Designing a minibinder against TerA

The target is the tellurium resistance protein TerA from a Candidatus Competibacteraceae bacterium, possibly just one domain of it. The binder has 94 residues.

Target sequence: MDLGCLFELNVQHQGRPVVGAIQALGNSFGNFDQMPFIRLLGDDRSGNSAEGEFLHINGRQWEQIRRVLIFAFIYEGVPNWAAADAVVTINTPGQPTLEVRLDSHRNDQGMCAIALLENTGGNIQVTKLMDYFQSHQYMDSAYKFGLRWTAGKKD

Starting binder: MKYSLELMFLDFEENFTAEDFAELFALLEENRDKIAKIEVDAFGAFIFIDIYFETKEDMEEVLEAIEEFFREKSGEAFISIRVYDYEEEKRLKQ

Predicted structure:
């Protein structure tokens, strides 16, 4: 199970908001100190398997970010959310921690849109979603990010 | 120009090398007769390549070639491409 996000910036390219994705697949890890100011970090496997993946958003640069859709997906075999039994926590300074458990019986859908973080006048509005989809493409279409997704094989 | 493809590369240093860029531009040169214009820009951790077309058929042919190229490179489900159809945008505004 892999953590990732879709992002939309307040920065434009050719008159349109910059939109992209951050996930380990395709090595799209992002950058904390440069745009998009969002970085995916994996735990170091130096002997501790209890640590998970982290998405770090540079709060000093929040004014340049319009929205971030946080997701988790299972791309190997048949999805089994209950067996993964993952817990995702979202820590936003000045707000209560949001904690969600990915234990749905939706084993026909390997994508979960967990939460949407929106820039509302400089504030961070966090909306819990927990919407399940078959793939990145369906999730993207539902939230209108407009990215193109290729159907690659896992092998 | 009526159609465009926006290619966005994030973390170029980590997963998309100068050699990969050279291969991509060789692909674009092979399709030069279908392409009206190419623009390149860079800021933050992004590199953008915008490819412009006069016809939808030409755009779709080049898009397919680019998708196959990225599929061979990453082998995975994500390519940061946005497709713009300015003719459809004009129609929807009517």
């Amino acid at each position: 199970m892999d953590l990732g996000c879709l992002f939309e910036l307040n920065v434009q390219h050719q008159g349109r908001p910059v939109v992209g994705a951050i996930q380990a697949l395709g090595n799209s890890f992002g950058n904390f100190d440069q745009m998009p100011f969002i970085r995916l970090l994996g735990d170091d496997r130096s002997g501790n398997s209890a640590e998970g993946e982290f998405l770090h958003i540079n709060g000093r640069q929040w004014e340049q970010i319009r929205r971030v859709l946080i997701f988790a997906f299972i791309y190997e075999g048949v999805p089994n959310w209950a067996a993964a039994d993952a817990v995702v926590t979202i820590n936003t300074p000045g707000q209560p921690t949001l904690e969600v458990r990915l234990d749905s019986h939706r084993n026909d859908q390997g994508m979960c849109a967990i939460a949407l973080l929106e820039n509302t006048g400089g504030n961070i509005q966090v909306t819990k979603l927990m919407d399940y989809f078959q793939s990145h493409q369906y999730m993207d279409s539902a939230y209108k990010f407009g990215l193109r997704w290729t159907a690659g094989k896992k092998d | 120009m009526k159609y465009s493809l926006e290619l966005m590369f994030l973390d170029f240093e980590e997963n998309f090398t100068a050699e990969d860029f050279a291969e991509l531009f060789a692909l674009l040169e092979e399709n030069r007769d279908k392409i009206a214009k190419i623009e390149v820009d860079a800021f933050g951790a992004f590199i953008f390549i915008d490819i412009y077309f006069e016809t939808k058929e030409d755009m779709e042919e080049v898009l397919e070639a680019i998708e196959e190229f990225f599929r061979e490179k990453s082998g995975e489900a994500f390519i940061s491409i946005r497709v713009y159809d300015y003719e459809e945008e004009k129609r929807l505004k009517q």

The site spans the target's strand residues F7, L9 and V19, loops carrying H13, R16, V18 and M35, and a tail around R148. All structures and binding effects here are computed, not measured. Each design makes replacements in the best binder so far, called the template.

1. Q: Binder loop residue G44 grazes target Q34 and M35, while A77 shares a backbone hydrogen bond with target T150. What does G44→F/A77→L do?

A: Predicted affinity is essentially unchanged, and the template stays. F44 rests against target M35, but L77 only brushes target G26, without the T150 bond. Gain and loss may cancel.

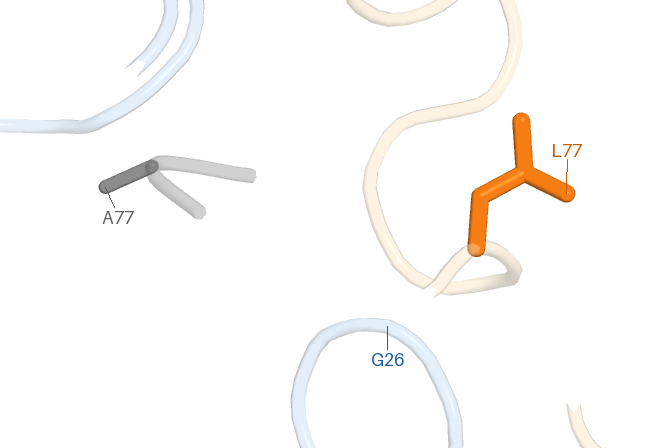
A77→L near target G26, with the old binder laid onto the new pose, the old side chain gray, the new one orange and target residues blue. Only one of the repeated predictions is pictured each time, with dashes for its possible hydrogen bonds; the discussion ignores those that don't recur across predictions.

2. Q: Binder strand residue F43 lies against target V11, V18 and M35. How does F43→M fare?

A: It is expected to reduce affinity and is dropped. M43 touches target H13 and M35 but loses both valines, which a broad ring probably covers better than a flexible chain.

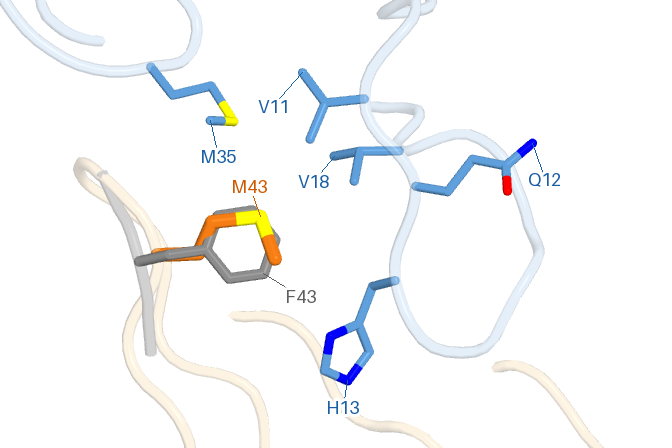
F43→M with target V11, H13, V18 and M35.

3. Q: On the binder's strands, E6 contacts target H13 and Y52 skims target Q14. What follows from E6→Q/Y52→A?

A: The modelled interface deteriorates sharply, so neither is kept. Q6 hydrogen-bonds to H13, A52 has no lasting target contact, and binder E14 loses its salt bridge to target R39. Removing the tyrosine may weaken the binder's sheet, but its effect is not isolated.

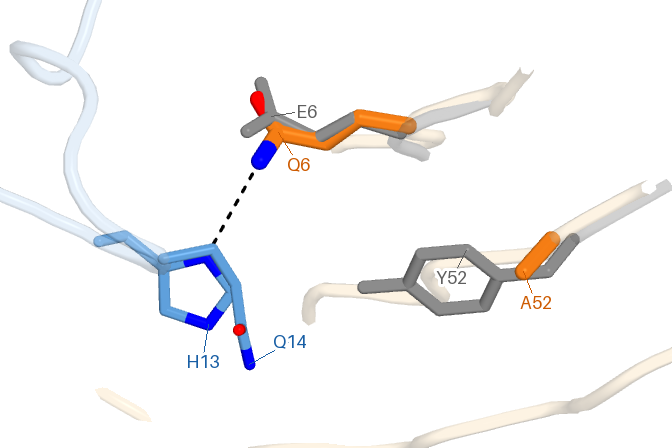
E6→Q/Y52→A with target H13 and Q14.

4. Q: Binder Y52 lightly touches target Q14, and loop residue E76 leans on target L25. What about Y52→R/E76→T?

A: The pair brings a large predicted loss and is discarded. R52 hydrogen-bonds to Q14, while T76 leaves L25 and only grazes target G26 and K153. The new bond may not offset lost packing, including that around target H13.

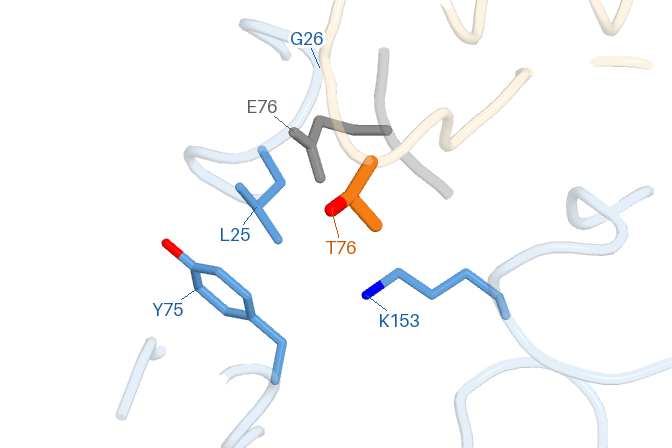
E76→T with target L25, G26, Y75 and K153.

5. Q: Binder strand residue F46 nestles among target F7, L9, V18, M35 and P36. What happens with F46→Q?

A: Predicted affinity is lower, and F46 stays. Q46 hydrogen-bonds to the M35 backbone but contacts only that residue of the five. A polar amide seems a poor substitute in this hydrophobic pocket.

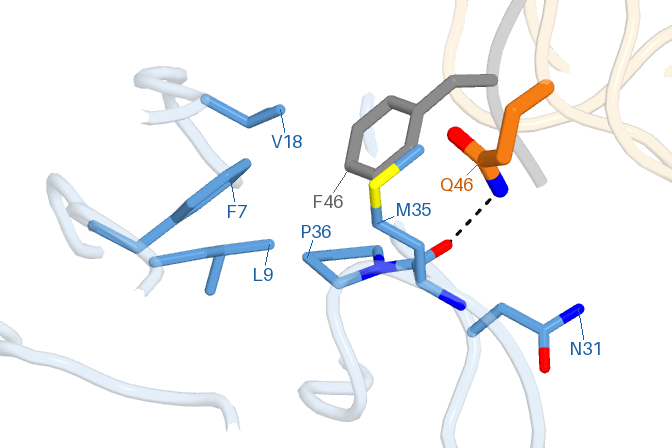
F46→Q with target F7, L9, V18, M35 and P36.

6. Q: With binder F46 in that same pocket, what does F46→W do?

A: It is predicted to be damaging and is set aside. W46 keeps four partners and hydrogen-bonds to the target M35 backbone, but misses target L9. Binder A45 also loses its backbone bond to M35, suggesting that shape matters as well as hydrophobicity.

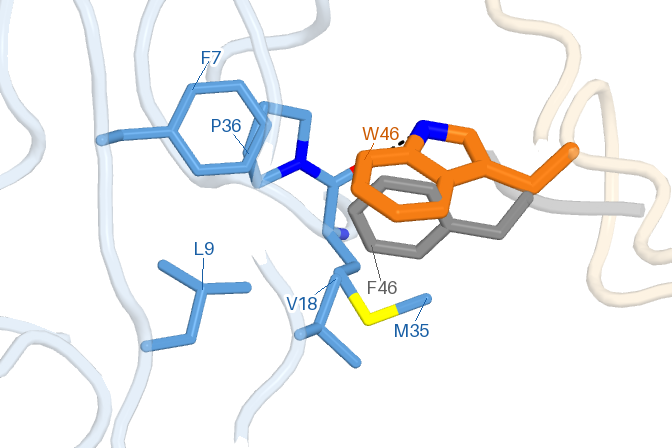
F46→W with target F7, L9, V18, M35 and P36.

7. Q: Binder strand residue F48 covers target H13 and V18, and helix residue R71 brushes target T150 and A151. How does F48→Y/R71→E compare?

A: The modelled interface deteriorates, so the template stands. Y48 retains H13 but loses V18, and E71 merely skims target A151 and K153. The lost nonpolar contact may matter, although the charge reversal could contribute.

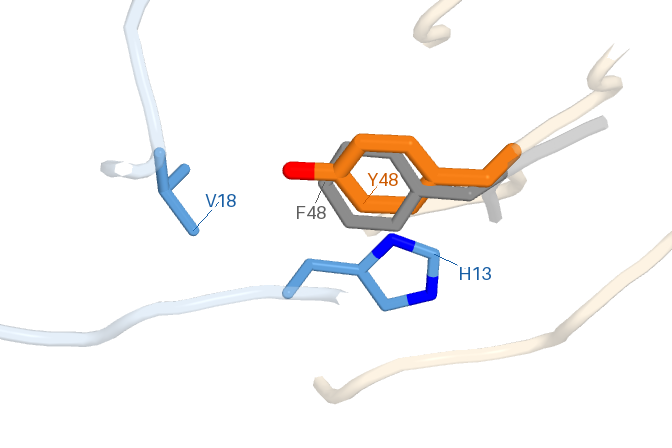
F48→Y with target H13 and V18.

8. Q: Starting from those same contacts of binder F48 and R71, what does F48→T/R71→Y bring?

A: It brings a predicted loss and is not retained. T48 hydrogen-bonds to target H13 but leaves V18. Y71 lies along target A151, G152 and K153 and bonds to the K154 backbone. Contacts with this probably flexible tail may be worth less than the packing surrendered.

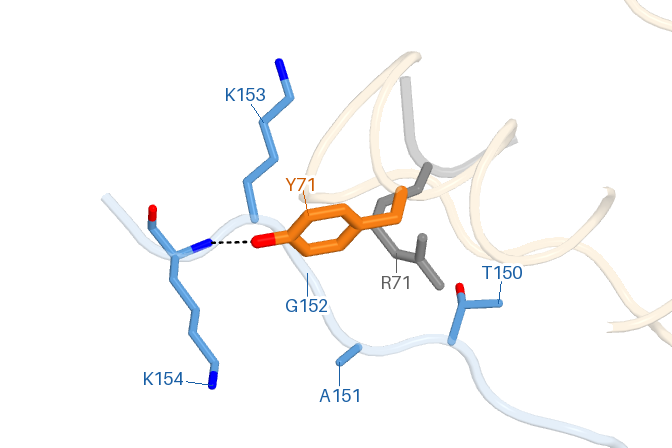
R71→Y with target residues T150 through K154.

9. Q: Binder loop residue N15 hydrogen-bonds to the target G26 backbone, and F48 meets target H13 and V18. What comes of N15→L/F48→H?

A: Predicted affinity is much lower, and both are dropped. L15, whose side chain cannot hydrogen-bond, just grazes target N27, while H48 keeps only H13. Either loss could be responsible.

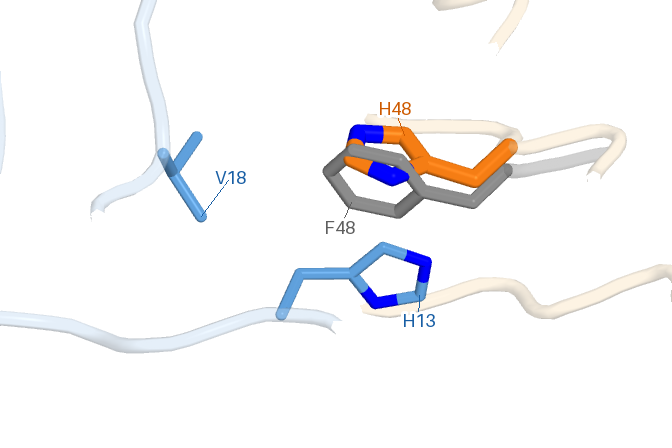
F48→H with target H13 and V18.

10. Q: Binder helix residue E67 lies against target R148 and forms a salt bridge with it. What is the effect of E67→M?

A: It is predicted to be tolerated, with no clear gain, so E67 remains. M67 contacts target R148 and T150, and binder V83 also meets R148. Extra packing may compensate for the missing charge pair.

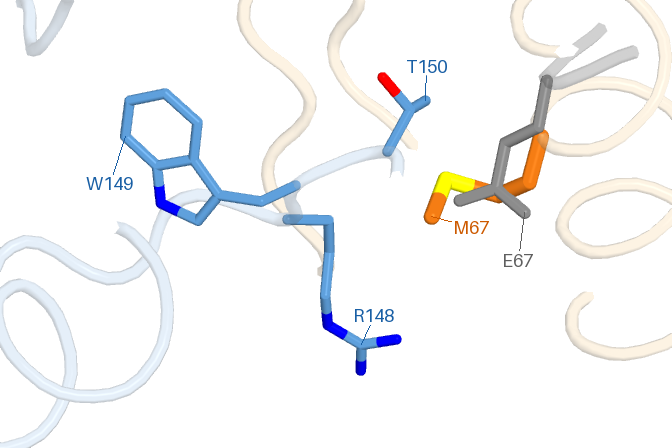
E67→M with target R148, W149 and T150.

11. Q: Binder strand residue Y84 rests on target R16. What does Y84→F do?

A: It is expected to enhance affinity and gives the new template. F84 still meets R16, so the hydroxyl appears dispensable. Binder F78 gains a backbone bond to target G26 and binder R82 reaches target G146, while two polar contacts elsewhere disappear. The local contacts alone do not explain the gain.

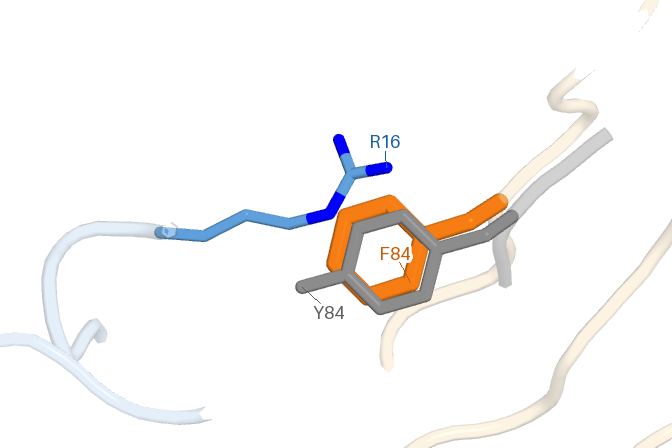
Y84→F with target R16.

12. Q: On the binder's helices, L63 touches target R148 and K93 has no persistent target contact. How does L63→V/K93→R fare?

A: The modelled interface improves, and both are carried forward. The smaller V63 still touches R148, and R93 remains out of steady contact. The contacts reveal neither the cause nor which replacement deserves credit.

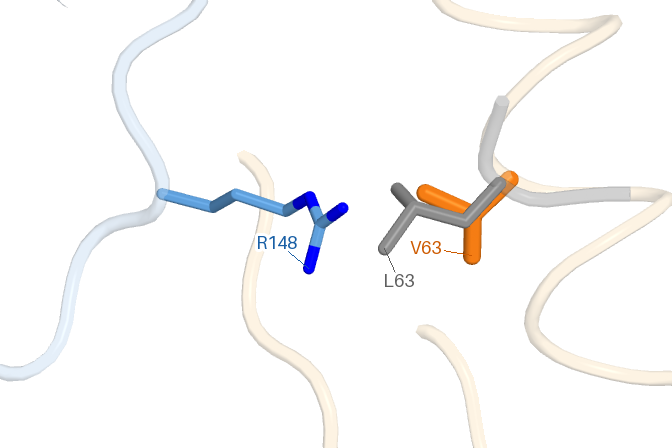
L63→V with target R148.

13. Q: Binder strand residue D50 hydrogen-bonds to target H13. What follows from D50→M?

A: Predicted affinity is lower, so D50 stays. M50 only brushes target Q14, and binder F43 and F46 lose target V18 and L9, respectively. Although binder D41 now bonds to H13, the original bond may seat the sheet better.

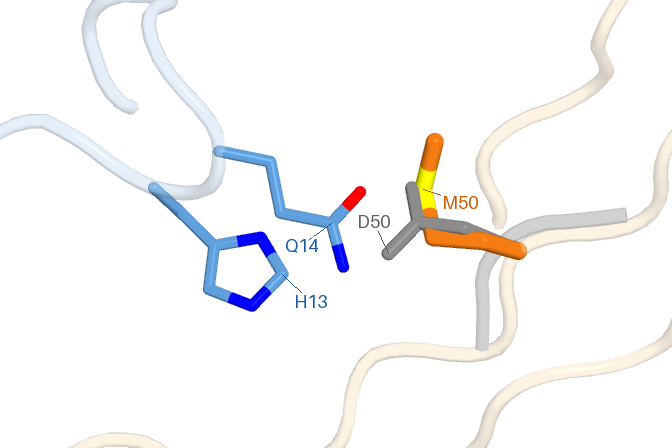
D50→M with target H13 and Q14.

14. Q: Binder strand residue E39 hydrogen-bonds to target Q14, and F84 lies on target R16. What about E39→D/F84→M?

A: The pair is predicted to be severely damaging and is discarded. The shorter D39 hardly reaches Q14, while M84 still contacts R16. The broken bond or the missing flat ring against arginine could account for this.

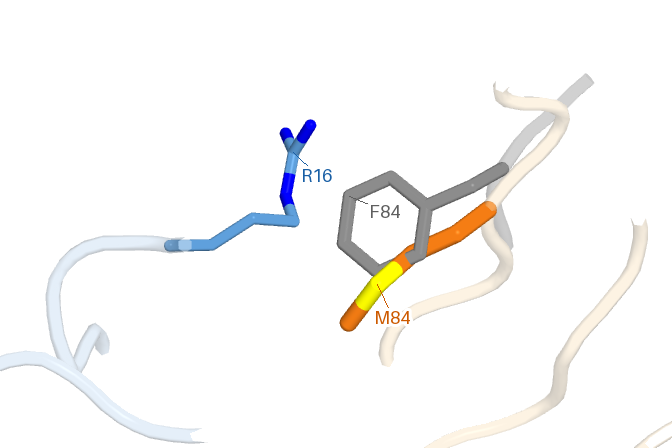
F84→M with target R16.

15. Q: Binder loop residue D11 touches target F29 and hydrogen-bonds to the backbone of target F29 and G30, while A77 now just skims target G26. What does D11→N/A77→P do?

A: It yields a predicted gain and becomes the template. N11 keeps both bonds and adds packing against G30, while P77 still only skims G26. A neutral amide may suit this backbone, or proline may stiffen the binder loop, but the two effects cannot be separated.

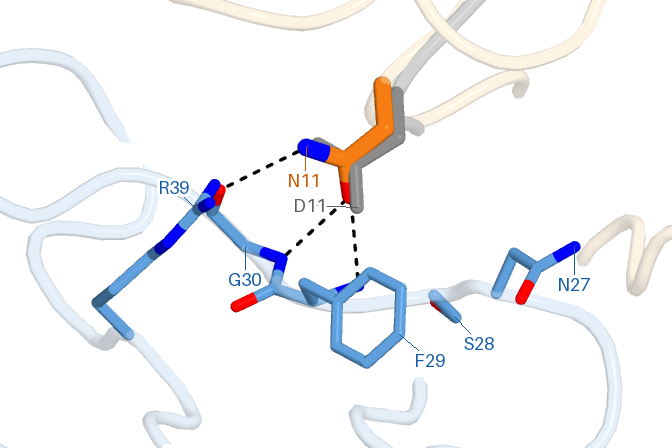
D11→N with target N27, S28, F29 and G30.

16. Q: Binder G44 makes glancing contact with target Q34 and M35. How does G44→T compare?

A: Predicted affinity stays about level, and the template is unchanged. T44 only grazes Q34, and nearby contacts are both gained and lost. As with phenylalanine earlier, this peripheral position seems to accept a side chain without clear benefit.

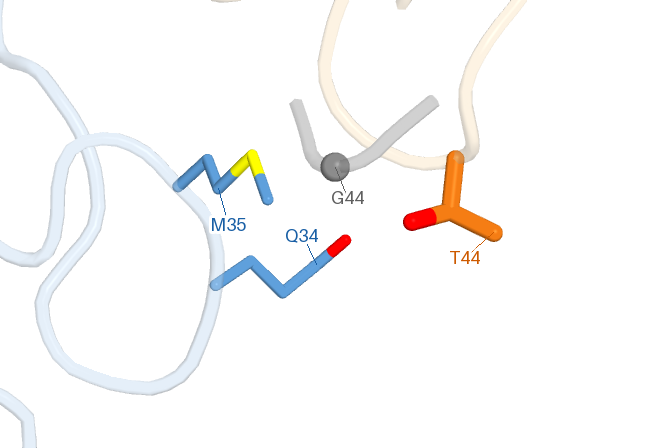
G44→T with target Q34 and M35.

17. Q: Binder F46 contacts target F7, L9, V18, M35 and P36, and F48 contacts target H13 and V18. What happens with F46→Y/F48→N?

A: The modelled interface deteriorates greatly, and neither is kept. Y46 retains only V18 and M35, and N48 only H13. Adding polar groups at both positions probably disrupts the hydrophobic center of the interface.

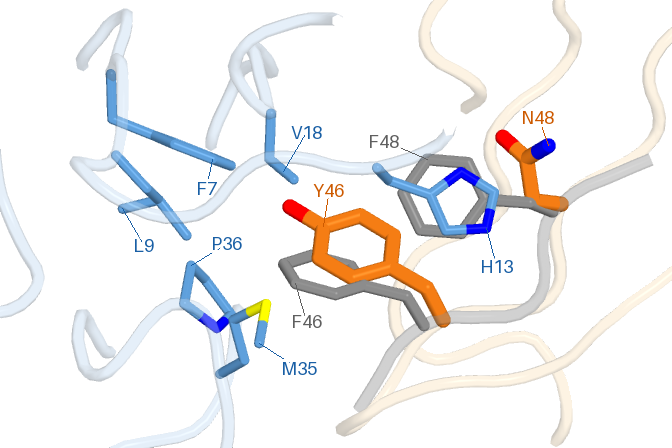
F46→Y/F48→N with target F7, L9, H13, V18, M35 and P36.

The best overall is design 15, carrying D11→N/L63→V/A77→P/Y84→F/K93→R. Its interface is confidently modelled, and its predicted affinity is much higher than the starting binder's.

Final binder: MKYSLELMFLNFEENFTAEDFAELFALLEENRDKIAKIEVDAFGAFIFIDIYFETKEDMEEVVEAIEEFFREKSGEPFISIRVFDYEEEKRLRQ

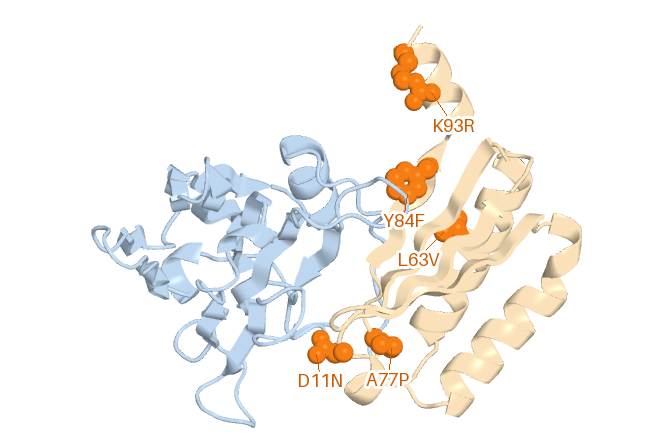
The final complex, with the target pale blue, the binder pale orange and side chains that differ from the start as orange spheres.

The predictions favor phenylalanines at binder positions 43, 46 and 48, covering the target's hydrophobic patch around V18 and M35. Every alternative at 46 loses target L9, and every alternative at 48 loses target V18, though 48 is never changed alone. They also favor phenylalanine over tyrosine at binder 84, against target R16.

Around that center, the favored binder pairs D50 with target H13, E39 with target Q14 and N11 with the target F29 and G30 backbone. Target R148 meets binder V63, E67 and I81, with either glutamate or methionine predicted to serve at 67. The predictions argue against polar or oversized side chains in the hydrophobic pocket, and against trading established packing for a new hydrogen bond.